The target is a translation elongation factor-like protein: MSEEIIGVVKTYFSKVGVAALEVTHGKISLGNTLKIKGHTTHFEMTVGSMQKDKQAILEAEIGDVIGIKVPERVRENDTVIKVTP

The starting antibody Fv, with VH and VL each numbered sequentially: VH: EVQLQQSGGELAKPGASVKMSCKSSGYDFILHEMHWAKQAAGAGLEWIGYIALFLDEIAYNAAFKGKATLAADKSSSTAYMAAAALTSEDSAVYYCARVHDSALAYWGQGTTLTVSS VL: DVLMTQAPLTLPVSLGDQASISCRSSQALLDSNGDTLLEWYLQKPGQSPALLIYKVSNRASGVPDRFSGSGSGTDFTLKISRVEAEDLGVYYCFQNLYEPLTFGGGTKLEIK

In silico complex, binder last:
């Protein structure tokens, strides 16, 4: 198993449970496992859908800012970690 | 630093329309909700609605549907609120406010609208 | 719509007094994350509103620790331990969970 920091939370829209994430390293694809960590944040999730520019996407690359539904609240500057078996 | 600069005061005749602006700086405009509120002279605050460009969402207080229209221009980082079919009841100070950590953390200085009788 | 009821409407104080402002919501303000979305704003004379407290008890950046928020369910309180001249103005509670988002009617803090 490996963990790779791949991004950062830019904002959280609490009414819809959507985080805006910036990819800073590597890539994120549907089905990947992410860990989101911060001072008040610690959980894992599976990427079920991603949106960029209001369109569904399969993969996000460095520089992309994407919307992703999250199961718990996140905060600006929380770390996004990709976990691979 | 985050700043919200609202357009100058407006004097309008009954039946006219106005469009006021709220220019933001200091952060990525499209990633943050912009809310609007009304405060008539000597009155409390009334929430009008918000625009969230990242989500492609606009929401209105039902009391302002048909009166207010919210819009935004990404290229100038400017939010707009238009008000139509003006009456003296629309005379008020209108504020824009940007969300941070769910709360309305940053407020513009207000735009005063006076509708003549 | 969620009704936000503040008391008192006017609160006369002397400088240095403790002040207490009540806010009652017509329903609980608890979101799915376990946060209660109740905020307090101060509007000083001639100024825009400014955030004081969010999520019941968290002070916004730069807000002095003489301000404290508390409460649960539908009953909330803002306390000022020692009122200073710069604290004078109108205090609004605000619920940020149910649309339309709603403010309380305001409490004017003023000198006796």
């Amino acid at each position: 198993m490996s963990e790779e920091i791949i991004g950062v939370v830019k904002t959280y829209f609490s009414k819809v449970g959507v985080a805006a994430l910036e990819v800073t390293h590597g890539k994120i694809s549907l089905g990947n496992t992410l860990k989101i960590k911060g001072h008040t944040t610690h959980f894992e999730m599976t990427v079920g859908s991603m949106q960029k520019d209001k369109q569904a996407i399969l993969e996000a690359e460095i520089g992309d800012v994407i919307g992703i539904k999250v199961p718990e609240r996140v905060r600006e500057n929380d770390t996004v970690i990709k976990v691979t078996p | 630093e985050v700043q919200l600069q609202q357009s100058g005061g407006e004097l309008a005749k009954p039946g006219a329309s106005v469009k006021m602006s709220c220019k933001s700086s200091g952060y990525d405009f499209i990633l943050h909700e912009m809310h609007w509120a009304k405060q008539a002279a000597g009155a409390g605050l009334e929430w009008i609605g918000y625009i969230a460009l990242f989500l492609d969402e606009i929401a209105y207080n039902a009391a302002f549907k048909g009166k207010a229209t919210l819009a935004a221009d990404k290229s100038s980082s400017t939010a707009y609120m238009a008000a139509a079919a003006l009456t003296s009841e629309d005379s008020a100070v209108y504020y824009c406010a940007r969300v941070h950590d769910s709360a309305l953390a940053y407020w513009g200085q207000g735009t005063t609208l006076t509708v003549s009788s | 719509d969620v009704l936000m009821t503040q008391a008192p409407l006017t609160l006369p104080v002397s400088l240095g007094d403790q002040a207490s402002i009540s806010c009652r919501s017509s329903q609980a303000l608890l979101d799915s994350n376990g946060d209660t979305l109740l905020e307090w704003y101060l509007q000083k004379p001639g100024q825009s509103p400014a955030l004081l407290i969010y999520k019941v008890s968290n002070r916004a950046s730069g807000v002095p620790d003489r301000f404290s928020g508390s409460g649960s369910g539908t009953d909330f309180t803002l306390k000022i331990s020692r009122v200073e001249a710069e604290d004078l103005g109108v205090y609004y509670c605000f619920q940020n969970l149910y649309e339309p988002l709603t403010f309380g009617g305001g409490t004017k803090l003023e000198i006796k």

Every structure and binding effect described here is a computed prediction, not a measurement.

True or false: a candidate with tyrosine in place of VH Leu31 and phenylalanine in place of VL Leu101 binds about as well as the starting design?

Prediction: False; it binds worse, so the starting design remains the baseline. VH Leu31 rests against target Lys10, while VL Leu101 only grazes target Lys15. The larger rings may fit poorly, but the candidate cannot be placed reliably on the target.

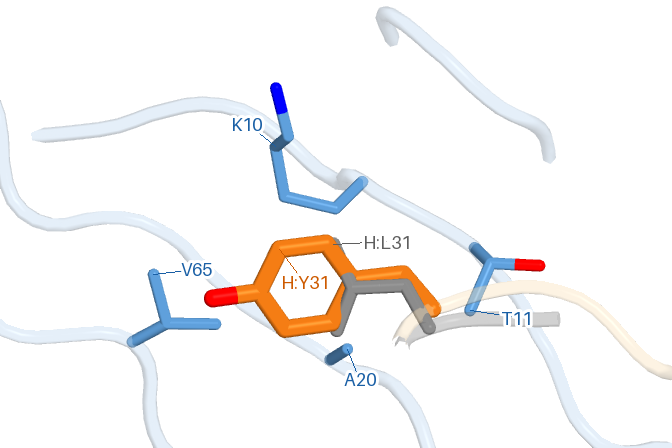
Tyrosine (orange) in place of VH Leu31 (gray), with target Lys10, Thr11, Ala20 and Val65 in blue. Only one of the repeated predictions is pictured each time, with dashes for its possible hydrogen bonds; a bond that most other predictions lack is treated as absent in the text.

Suppose aspartate goes in place of VL Asn33 and isoleucine in place of VL Glu99. What happens to binding?

Prediction: Probably little changes, and the baseline stays. VL Asp33 keeps the asparagine's packing against target Arg73, adding a salt bridge to it and a hydrogen bond to target Tyr12. VL Ile99 loses a faint contact with target Lys15. The added bonds bring no clear net gain.

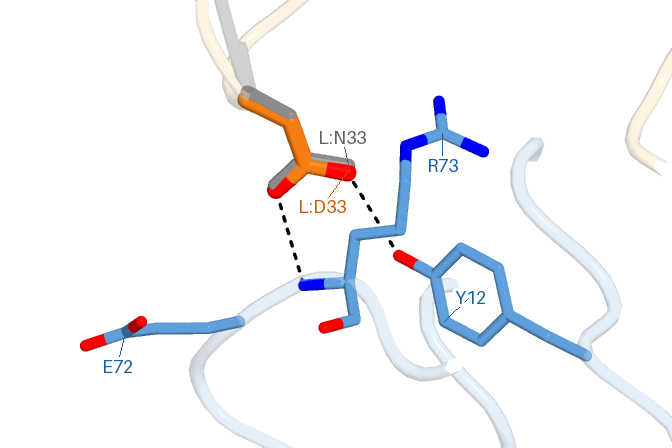
Aspartate in place of VL Asn33, with target Tyr12, Glu72 and Arg73.

How do glutamate in place of VH Asp28 and aspartate in place of VH Ser102 affect recognition of the target?

Prediction: Recognition improves, and both edits enter the baseline. Neither original residue holds a lasting contact. Now VH Glu28 forms a salt bridge with target Lys10, while VH Asp102 hydrogen-bonds to target Ser14 and pairs with target Arg73, which loses its bridge to VL Asp31. Matching acids to these basic residues plausibly helps, though neither edit can be credited alone.

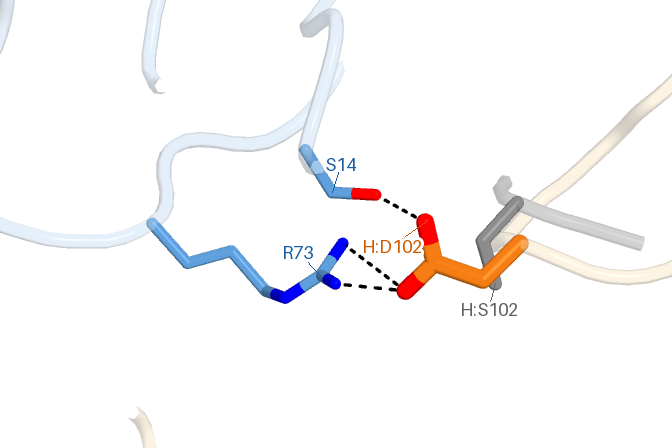
Aspartate in place of VH Ser102, with target Ser14 and Arg73.

Do arginine in place of VH Leu31 and isoleucine in place of VH Leu55 make the association less stable?

Prediction: Yes, much less stable, and neither edit is kept. In the baseline, VH Leu31 lies against target Lys10, and VH Leu55 against target Phe13, Val16 and Val18. No dependable arrangement emerges for the candidate. Arginine may repel the lysine, and isoleucine's branching near the backbone may suit the hydrophobic patch poorly.

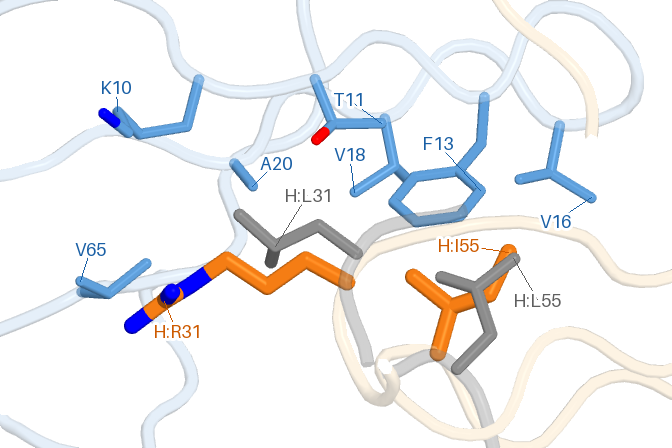
Arginine in place of VH Leu31 and isoleucine in place of VH Leu55, with target residues including Lys10, Phe13, Val16 and Val18.

Do asparagine in place of VH Leu53 and tryptophan in place of VH Asp101 reduce affinity?

Prediction: Yes, affinity seems to decrease, so the baseline holds. VH Asn53 turns a glancing contact with target Lys54 into a hydrogen bond. However, VH Trp101 gives up the aspartate's salt bridge to target Arg75 without finding a partner, and VH Leu55 slips off target Val16. Together these losses may outweigh the new bond.

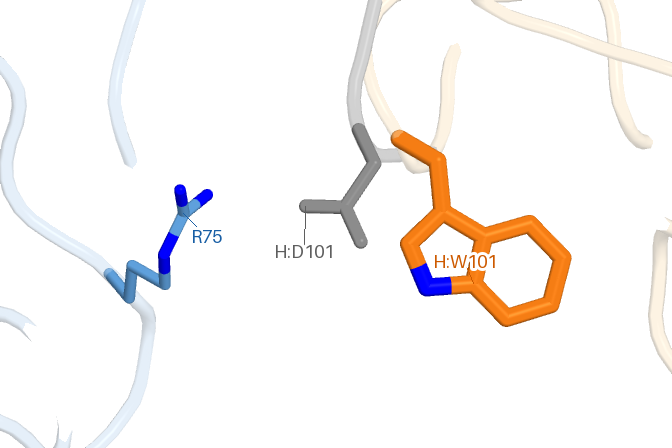
Tryptophan in place of VH Asp101, with target Arg75.

True or false: a candidate with asparagine in place of VH Leu55 and glutamate in place of VH Asp56 binds about as well as the baseline?

Prediction: False; it binds far worse and is set aside. VH Leu55 covers target Phe13, Val16 and Val18, and VH Asp56 packs and pairs with target Lys54. The candidate's contacts are uncertain, but a polar amide probably suits that oily patch badly, and the longer acid may be misaligned.

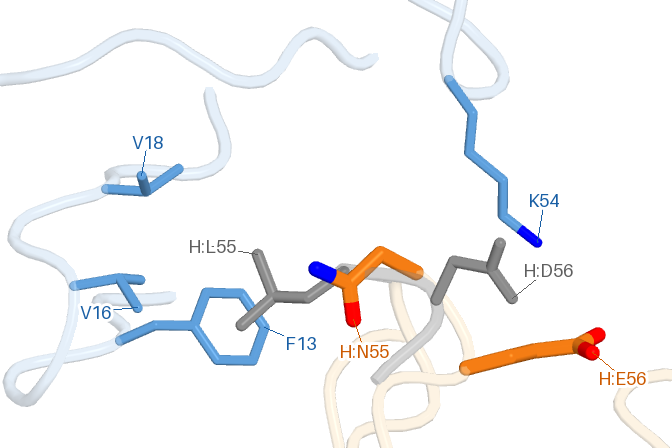
Asparagine in place of VH Leu55 and glutamate in place of VH Asp56, overlaid on the baseline's pose, with target Phe13, Val16, Val18 and Lys54.

Suppose the binder carries tryptophan in place of VH Glu33 and leucine in place of VH Phe54. What happens to its binding?

Prediction: It probably weakens sharply, and the baseline is unchanged. VH Glu33 leans on target Phe13, while VH Phe54 spans target Phe13, Ala20, Val65, Ile66 and Gly67. Leucine may underfill this strand surface and tryptophan may crowd it, although the modelled complex is too uncertain to show either.

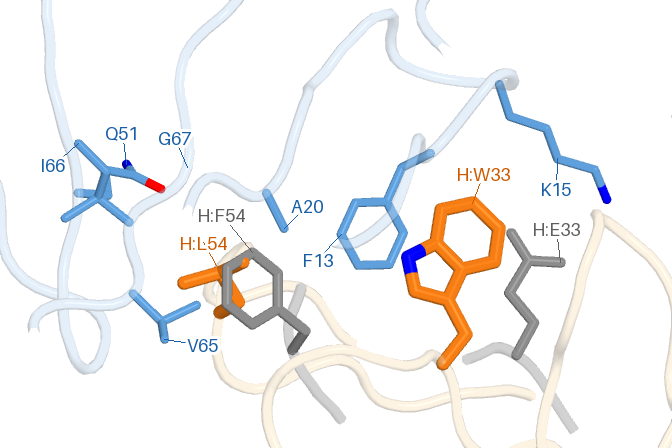
Leucine in place of VH Phe54 and tryptophan in place of VH Glu33, with target residues including Phe13, Ala20 and Val65.

What do proline in place of VH Glu33 and aspartate in place of VH Ala105 do to recognition?

Prediction: Recognition improves, and both edits are carried forward. VH Pro33 sits against target Phe13, as the glutamate does. VH position 105 has no stable target contact before or after, and VH Asp101 loses its bridge to target Arg75. The contacts do not explain the gain; a compact, uncharged ring may simply be a better neighbour for phenylalanine.

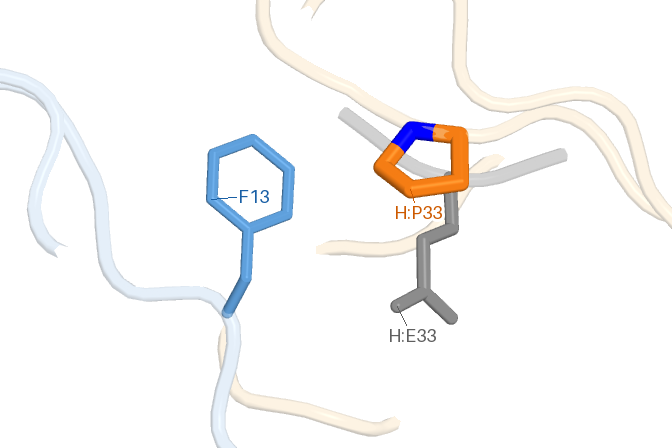
Proline in place of VH Glu33, with target Phe13.

Do glycine in place of VH Leu31 and isoleucine in place of VH Pro33 destabilise the association?

Prediction: Yes, severely, so both edits are dropped. The baseline residues meet target Lys10 and Phe13 respectively, whereas the candidate has no trustworthy placement. Glycine removes a packing side chain, and both edits may loosen the first VH binding loop.

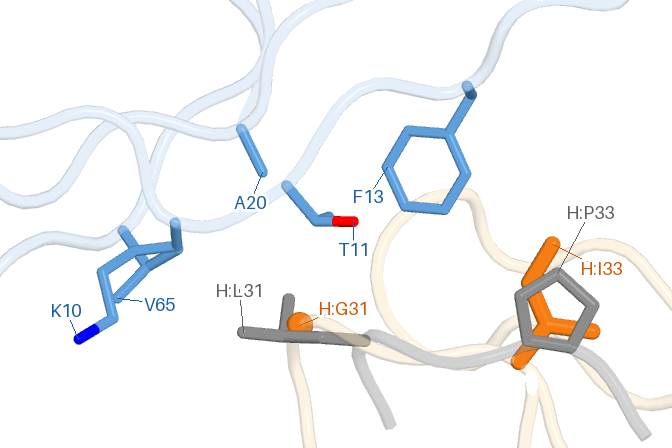
Glycine in place of VH Leu31 and isoleucine in place of VH Pro33, with target residues including Lys10 and Phe13.

Do tyrosine in place of VH His100 and leucine in place of VL Asp35 lower affinity?

Prediction: No, affinity seems to increase, and this candidate becomes the baseline. VH Tyr100 preserves the histidine's hydrogen bond to target Glu76. VL Leu35 trades a salt bridge with target Arg73 for packing against target Ser14 and Lys15. VH Asp101 now pairs with that arginine and VL Leu37 meets that lysine, while VH Leu55 leaves target Val18. The benefit may come from covering the target loop while keeping the arginine paired.

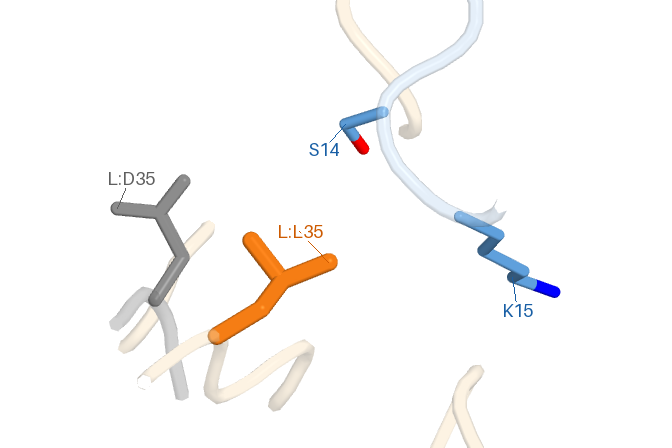
Leucine in place of VL Asp35, with the earlier binder overlaid on the new pose beside target Ser14 and Lys15.

True or false: valine in place of VH Leu31 and isoleucine in place of VH Leu53 leave binding about equal to the baseline's?

Prediction: False; the candidate binds worse and is not adopted. VH Val31 contacts target Thr11 instead of Lys10, against which VH Glu28 now packs. VH Ile53 loses a marginal contact with target Lys54. Both replacements are still hydrophobic, which suggests that shape or reach matters.

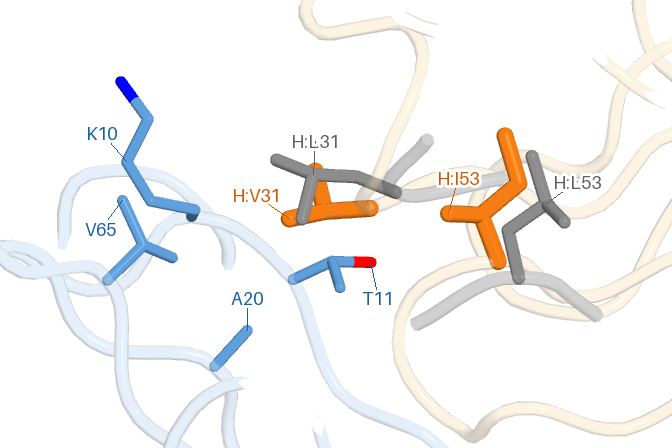
Valine in place of VH Leu31 and isoleucine in place of VH Leu53, with target Lys10, Thr11, Ala20 and Val65.

Suppose tyrosine goes in place of VH His32 and methionine in place of VH Phe54. How does binding respond?

Prediction: It probably weakens greatly, and the baseline stands. VH His32 brushes target Thr11, and the tyrosine merely brushes both it and target Lys10. VH Met54 retains target Phe13, Ala20, Val65 and Ile66 but misses Gly67. So large a drop from so small a contact change suggests that a flexible chain replaces the flat ring poorly, though the tyrosine may contribute.

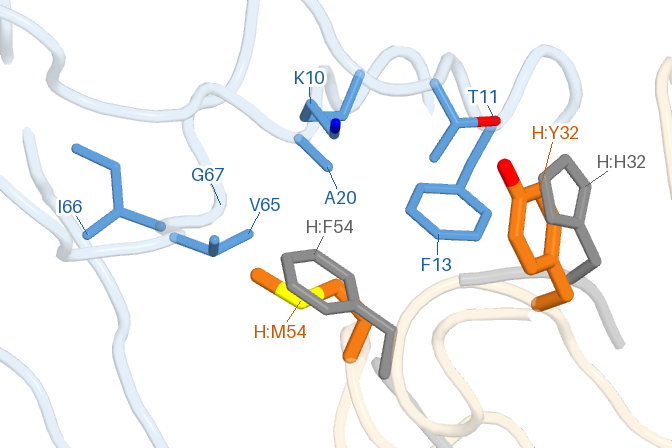
Methionine in place of VH Phe54 and tyrosine in place of VH His32, with target residues including Thr11, Phe13 and Gly67.

How is recognition affected by alanine in place of VH Tyr100 and glutamate in place of VL Leu35?

Prediction: Recognition suffers, so neither edit stays. VH Ala100 loses the hydrogen bond to target Glu76. VL Glu35 bridges to target Arg73 and VL Asn33 bonds to target Tyr12, but the packing of VL positions 35 and 37 on the target's Ser14–Lys15 loop disappears. The new polar contacts apparently fail to compensate.

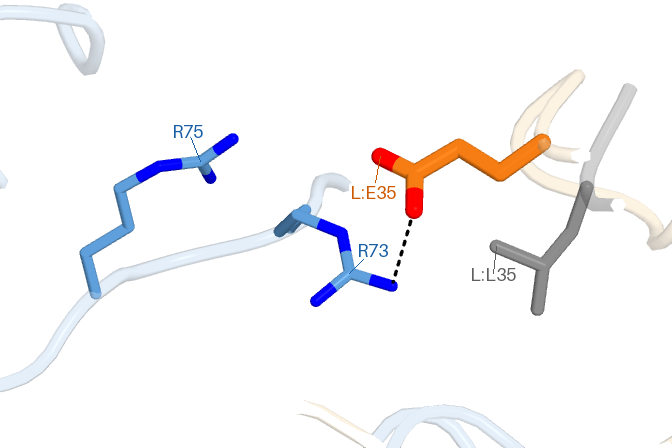
Glutamate in place of VL Leu35, with the baseline overlaid on the new pose beside target Arg73 and Arg75.

Do aspartate in place of VH Glu57 and histidine in place of VL Tyr98 make the complex less stable?

Prediction: Yes, it becomes less stable, and the baseline is retained. Neither position holds the target steadily, before or after. Yet VL Leu35 parts from target Ser14 and VL Leu37 from target Lys15, so the effect may be indirect.

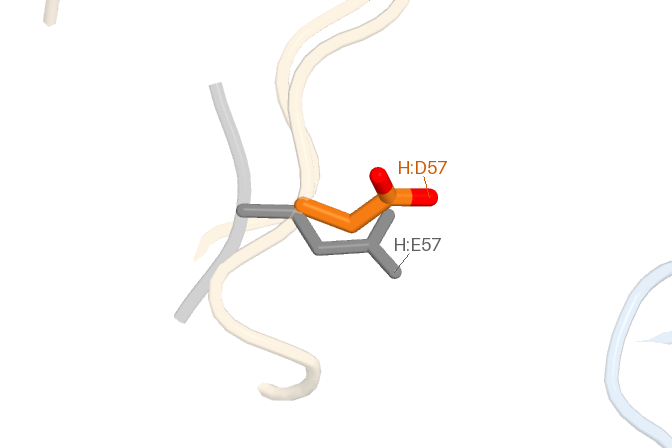
Aspartate in place of VH Glu57, with no target residue near enough to show.

Do glutamate in place of VH Leu53 and asparagine in place of VL Asp31 reduce affinity?

Prediction: No, affinity seems steady, and the baseline stays. VH Glu53 forms a salt bridge with target Lys54, which the leucine only skims, and VH Leu31 gains contact with target Thr11. VL position 31 has no lasting contact either way. The cost of stripping water from the charges may offset the new bridge.

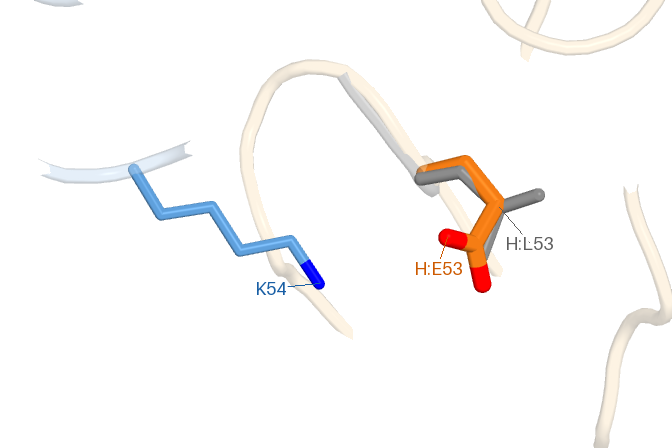
Glutamate in place of VH Leu53, with target Lys54.

The best design overall is this baseline: VH: EVQLQQSGGELAKPGASVKMSCKSSGYEFILHPMHWAKQAAGAGLEWIGYIALFLDEIAYNAAFKGKATLAADKSSSTAYMAAAALTSEDSAVYYCARVYDDALDYWGQGTTLTVSS VL: DVLMTQAPLTLPVSLGDQASISCRSSQALLDSNGLTLLEWYLQKPGQSPALLIYKVSNRASGVPDRFSGSGSGTDFTLKISRVEAEDLGVYYCFQNLYEPLTFGGGTKLEIK

It carries VH Glu28, Pro33, Tyr100, Asp102 and Asp105, plus VL Leu35. It is predicted to bind far better than the starting design, with moderate confidence in the modelled interface.

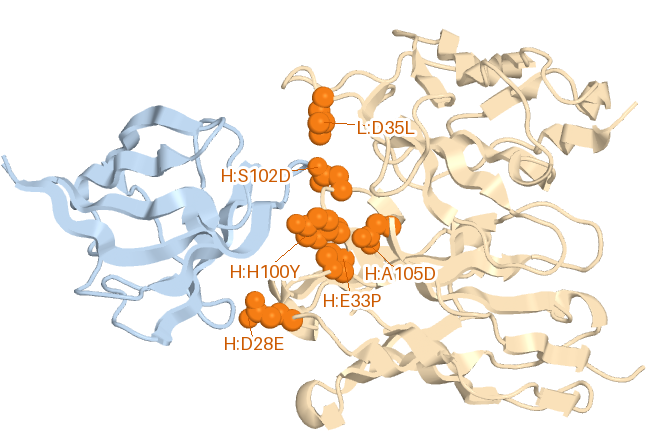
The final complex, with the target pale blue, the binder pale orange and side chains that differ from the start as orange spheres.

What does this target want from a binder?

The predictions favor a closely fitted hydrophobic core: aromatic VH Phe54 across target Phe13, Ala20 and Val65–Gly67, VH Leu55 on target Phe13 and Val16, compact VH Pro33 beside target Phe13, and VH Leu31 against target Lys10.

Around it, they favor acids facing basic residues: VH Glu28 at target Lys10, VH Asp56 at target Lys54, and VH Asp101 and Asp102 at target Arg73. They also favor hydrogen bonds from VH Tyr100 to target Glu76 and from VL Asn96 to target Lys15, with VL Leu35 and Leu37 covering that lysine's loop.

The predictions argue against replacing VH Leu31, Phe54 or Leu55, even with similar residues, and against trading packing for an extra salt bridge. Because the edits come in pairs, each single-position preference remains an inference.